Interviewer: How does the starting nanobody sit on its target, a cyclophilin TM1367-like domain-containing protein from Thermoprotei?

Target: MCDLRIAVKRPNGSVLVEAEIYRDWCPLNYEIISAILPAKARAYTLDSYAVYFTLGIRVLLEKPYESAKPGDVLVIPYTNSIAVVIEPVEKLRFKSTLIGKTVGGFETLRNIRKGEPVIIDRVTKSKASGAAPWERGR

Starting nanobody: QWQLVESGGGLVQAGGSLRLSCTASGFDSSRNSFGWYRQTAGNEREWVAFISSDGSTRYADSVKGRFTISRDNAKNTVYLQMNSLKPEDTAVYYCATVDTSGPVRASWGQGTPVTVSS

Designer: All structures and outcomes here come from a prediction model's assessment of the interface, with nothing measured in a lab. Numbering runs sequentially along each chain, without an antibody scheme.

The binder's Phe50, Val98, Thr100 and Val104 cover a largely helical target stretch from Pro27 to Ile36, where binder Ser33 hydrogen-bonds to Glu31. Its framework residues Tyr37, Trp47 and Trp108 meet the target loop around Leu60 and Glu62. Binder Arg58 forms a salt bridge with target Asp24.

Interviewer: What happens on changing the binder's alanine 106 to phenylalanine, in CDR3?

Designer: The candidate scores about level with the start, so alanine stays. Alanine only grazes target Arg58, whereas the ring rests against both that residue and target Leu60. The added contact brings no evident benefit.

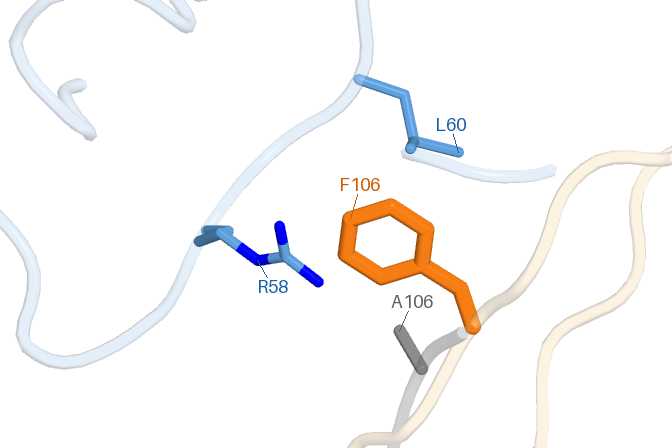
Alanine 106 to phenylalanine, with the old side chain gray, the new one orange, and target Arg58 and Leu60 blue. Throughout, dashed lines are the polar contacts of just the one model drawn; some don't hold up in repeat predictions, and the text doesn't count them.

Interviewer: And serine 33 to asparagine, in CDR1?

Designer: Binding is about as likely, by the model, and serine stays. Asparagine keeps the hydrogen bond to target Glu31 and adds packing there. Elsewhere, binder Trp47 loses its backbone hydrogen bond with target Glu62, so gains and losses may cancel.

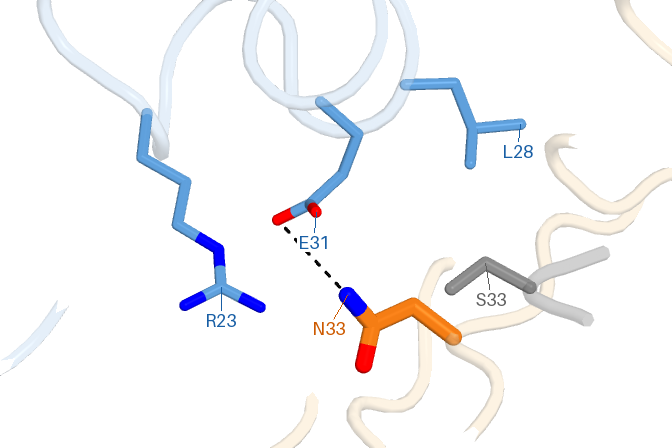
Serine 33 to asparagine, beside target Arg23, Leu28 and Glu31.

Interviewer: What about alanine 96 to serine, at the base of CDR3?

Designer: It scores far below the start. Alanine makes only glancing contact with target Leu28, and with serine the model cannot place the binder reliably. A hydroxyl may be unwelcome near that greasy side chain, but the contacts don't explain so large a drop.

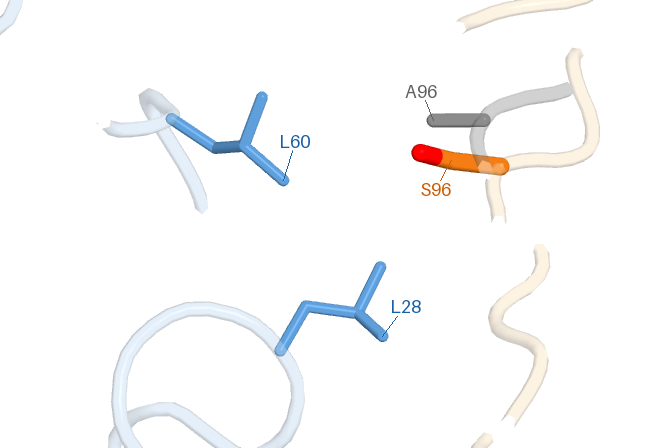
Alanine 96 to serine, with target Leu28 and Leu60.

Interviewer: How does glycine 35 to tryptophan fare, in CDR1?

Designer: By the model, this candidate is far less likely to bind. Glycine just brushes target Leu28, and the variant has no dependable pose. Possibly there is no room for a large ring.

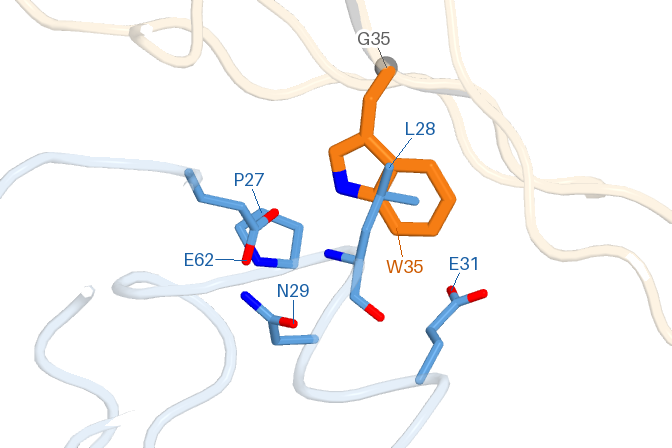
Glycine 35 to tryptophan, laid onto the earlier design's pose, with target Pro27, Leu28, Asn29, Glu31 and Glu62.

Interviewer: And glycine 35 to leucine?

Designer: That also scores far below the start, and glycine stays. Leucine could in principle pack against target Leu28, yet the binder's placement is again uncertain. Together, the two substitutions suggest that this position tolerates little bulk.

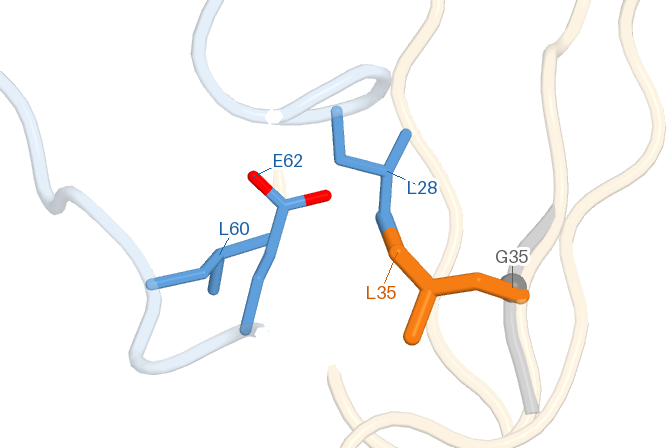
Glycine 35 to leucine, near target Leu28, Leu60 and Glu62.

Interviewer: What does valine 104 to phenylalanine do, in CDR3?

Designer: It makes binding less likely, by the model, and is dropped. Valine nestles against target Ala35 and Ile36, while phenylalanine yields no trustworthy arrangement. Both are hydrophobic, so size or shape is the likelier problem.

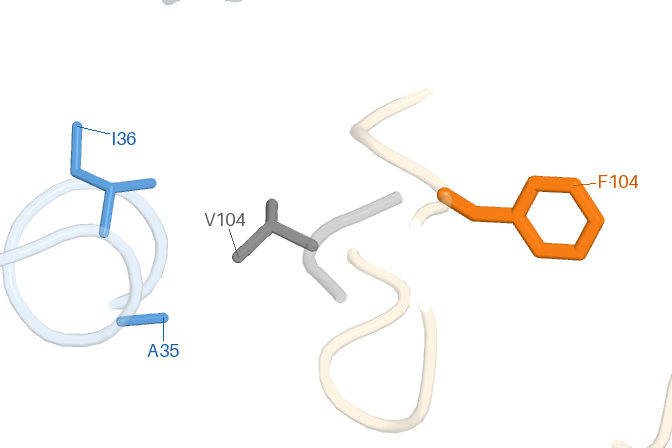
Valine 104 to phenylalanine, laid onto the earlier design's pose, with target Ala35 and Ile36.

Interviewer: What about threonine 100 to valine, in the same loop?

Designer: This scores above the start and becomes the best design so far. Threonine lies against target Glu31 and Ala35, and valine against Ile32 and Ala35. Exchanging a hydroxyl for a methyl preserves the branched shape and probably suits that nonpolar pair. Meanwhile, binder Ala106 gains contact with target Leu60 as binder Trp108 loses it.

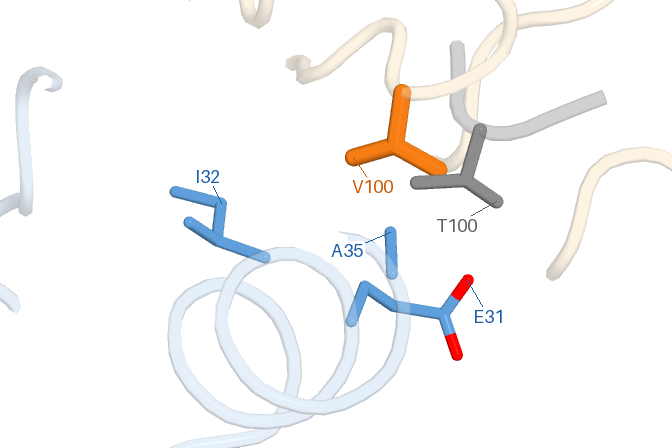
Threonine 100 to valine, with target Glu31, Ile32 and Ala35.

Interviewer: With Val100 in place, what comes of alanine 106 to phenylalanine?

Designer: The candidate is more likely to bind, by the model, so both substitutions carry forward. Alanine reaches only target Leu60, but the ring spans target Arg58, Val59 and Leu60, and binder Trp108 regains Leu60. Broader hydrophobic coverage of the loop plausibly helps. The same substitution made no clear difference earlier, so its value depends on the surrounding design.

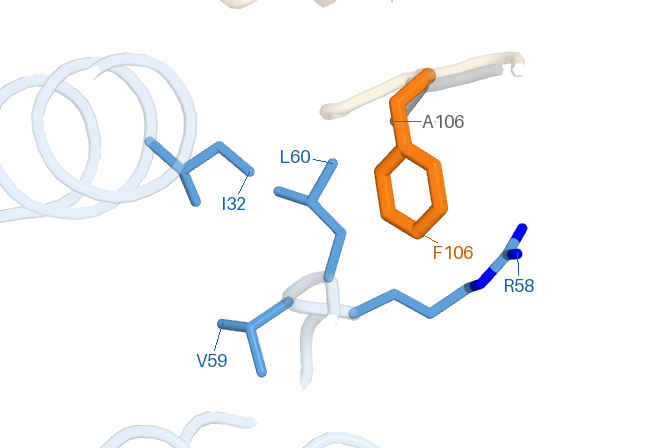
Alanine 106 to phenylalanine, with target Ile32, Arg58, Val59 and Leu60.

Interviewer: And the binder's valine 100 to glutamate?

Designer: It scores far below the best design so far. Valine's packing on target Ile32 and Ala35 gives way to an unresolved pose. A carboxylate probably suits that nonpolar patch poorly, and target Glu31 nearby could repel it.

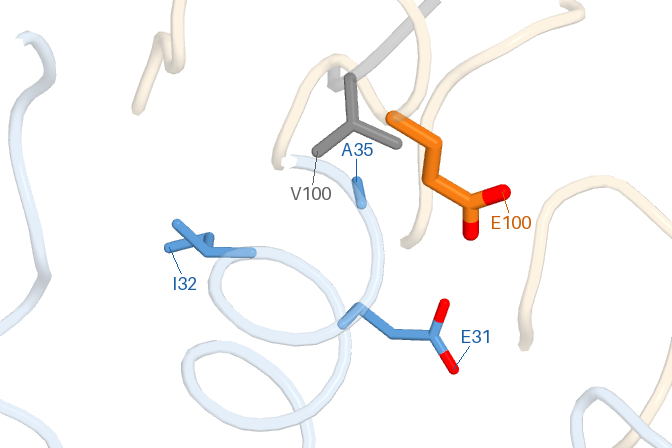
Valine 100 to glutamate, beside target Glu31, Ile32 and Ala35.

Interviewer: How about phenylalanine 34 to valine, in CDR1?

Designer: Binding becomes far less likely, by the model. Phenylalanine scarcely meets target Leu28, and valine has no consistent target contact. Still, the pose moves, and binder Arg45 loses its hydrogen bond to the backbone of target Leu61. The ring may support the nanobody's own fold, which would make the effect indirect.

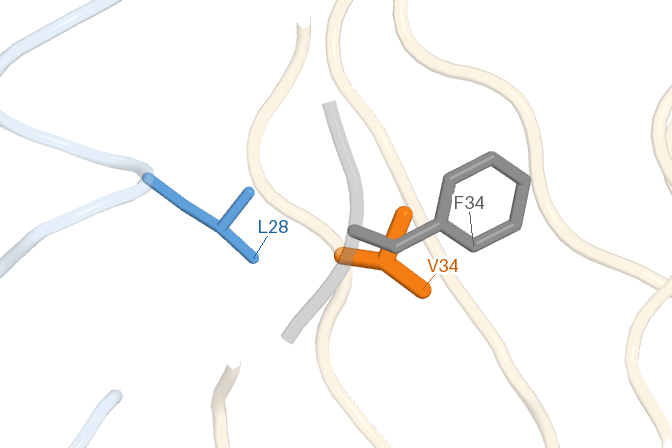
Phenylalanine 34 to valine, with target Leu28.

Interviewer: What follows from changing the binder's arginine 58 to tyrosine, in CDR2?

Designer: That candidate scores below the best design so far and is set aside. Arginine pairs with target Asp24 while lying against the similarly charged target Arg23. Tyrosine hydrogen-bonds to Arg23 and touches target Pro27, but the binder shifts and its Tyr37 lets go of target Glu62. The new contacts may not repay the lost salt bridge.

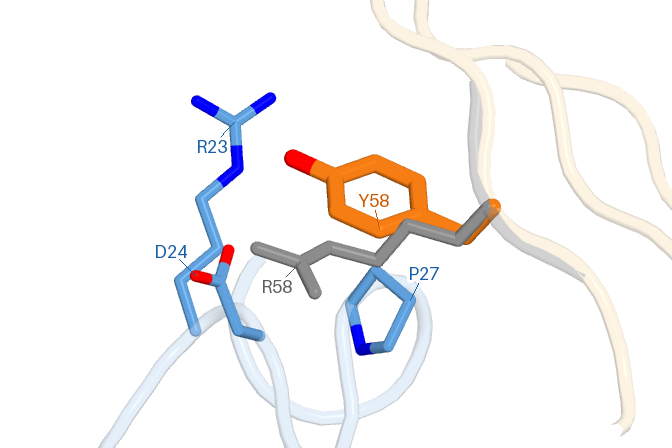
Arginine 58 to tyrosine, with the old binder laid onto the new pose, near target Arg23, Asp24 and Pro27.

Interviewer: And phenylalanine 50 to histidine, also in CDR2?

Designer: The model finds it less likely to bind, so phenylalanine stays. Phenylalanine covers target Pro27, Leu28 and Glu31, while histidine keeps only the first two. Binder Val100 also slips from target Ile32 to Glu31. A smaller, more polar ring seems to cover this helix less well.

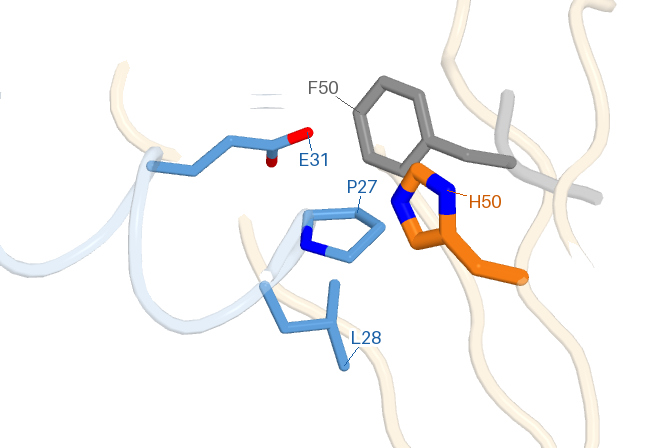
Phenylalanine 50 to histidine, with target Pro27, Leu28 and Glu31.

Interviewer: What about serine 33 to leucine, back in CDR1?

Designer: It scores far below the best design so far. No reliable pose emerges, and leucine's side chain cannot replace serine's hydrogen bond to target Glu31. Since asparagine kept that bond and was tolerated in the starting design, polarity probably matters here.

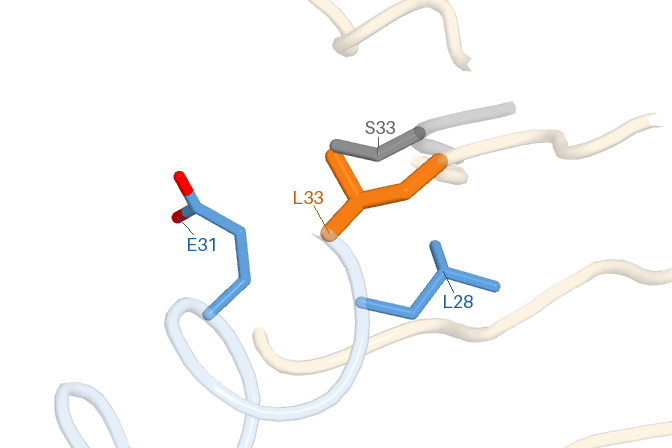
Serine 33 to leucine, near target Leu28 and Glu31.

Interviewer: How does the binder's arginine 58 to glutamate fare?

Designer: By the model, it is far more likely to bind, and it becomes the best design so far. Arginine's contacts with target Arg23 and Asp24 give way to packing and a salt bridge with target Lys63. The binder repositions: its Ser33 meets target Pro27, its Trp47 rests on target Glu62, and its Tyr37 trades target Leu28 and Glu62 for a hydrogen bond to the backbone of Leu61.

Tyrosine also removed the positive charge, so relief from repulsion is unlikely to be the whole explanation. The new charge pair and the accompanying pose probably matter.

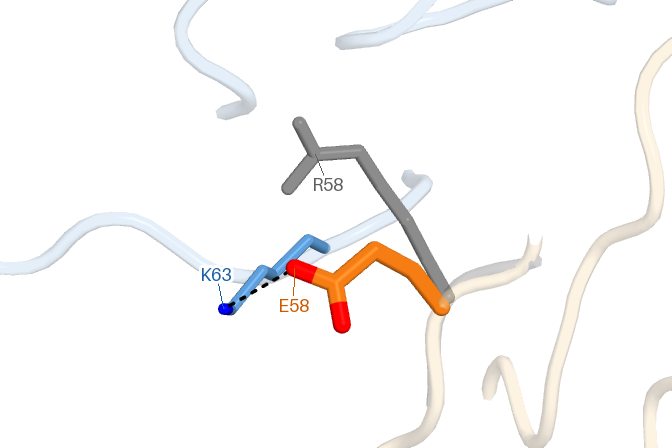
Arginine 58 to glutamate, with the old binder laid onto the new pose, beside target Lys63.

Interviewer: And serine 52 to tyrosine, in CDR2?

Designer: This scores below the best design so far, and serine stays. Serine touches target Pro27, while tyrosine spreads over target Arg23, Pro27 and Glu31 and hydrogen-bonds to Pro27's backbone. However, the pose changes, separating binder Trp47 from target Lys63 and breaking binder Tyr37's bond to target Leu61. The local gains may come at the expense of the wider fit.

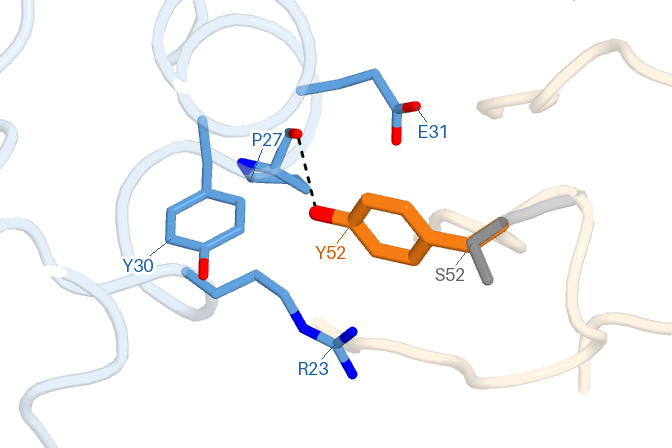
Serine 52 to tyrosine, with the old binder laid onto the new pose, near target Arg23, Pro27, Tyr30 and Glu31.

Interviewer: Which design comes out best overall?

Designer: The one combining threonine 100 to valine, alanine 106 to phenylalanine and arginine 58 to glutamate. It scores far above the start, and its interface is predicted with confidence.

Final nanobody: QWQLVESGGGLVQAGGSLRLSCTASGFDSSRNSFGWYRQTAGNEREWVAFISSDGSTEYADSVKGRFTISRDNAKNTVYLQMNSLKPEDTAVYYCATVDVSGPVRFSWGQGTPVTVSS

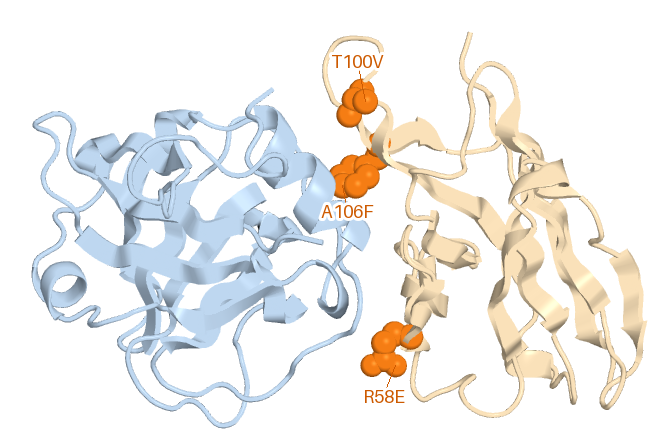
The final complex, with the target pale blue, the binder pale orange, and the substituted Glu58, Val100 and Phe106 side chains as orange spheres.

Interviewer: What does this target want from a binder?

Designer: The predictions favor hydrophobic coverage of target Leu28, Ile32, Ala35 and Leu60, shared among the binder's compact Val98 and Val104 and aromatic Phe106 and Trp108. They also favor valine at binder position 100, although it is not among the main contacts in the final pose. The binder's aromatic Phe50 covers target Trp25 and Pro27, while its Tyr37 and Trp47 hold the target loop from Leu60 to Pro64.

Among polar contacts, they favor a hydrogen-bonding side chain at binder position 33 for target Glu31, and glutamate at binder position 58 for target Lys63.

On the binder, they disfavor bulk at 35, large rings at 52 and 104, leucine at 33, serine at 96, negative charge at 100, and shrinking Phe34 to valine or Phe50 to histidine.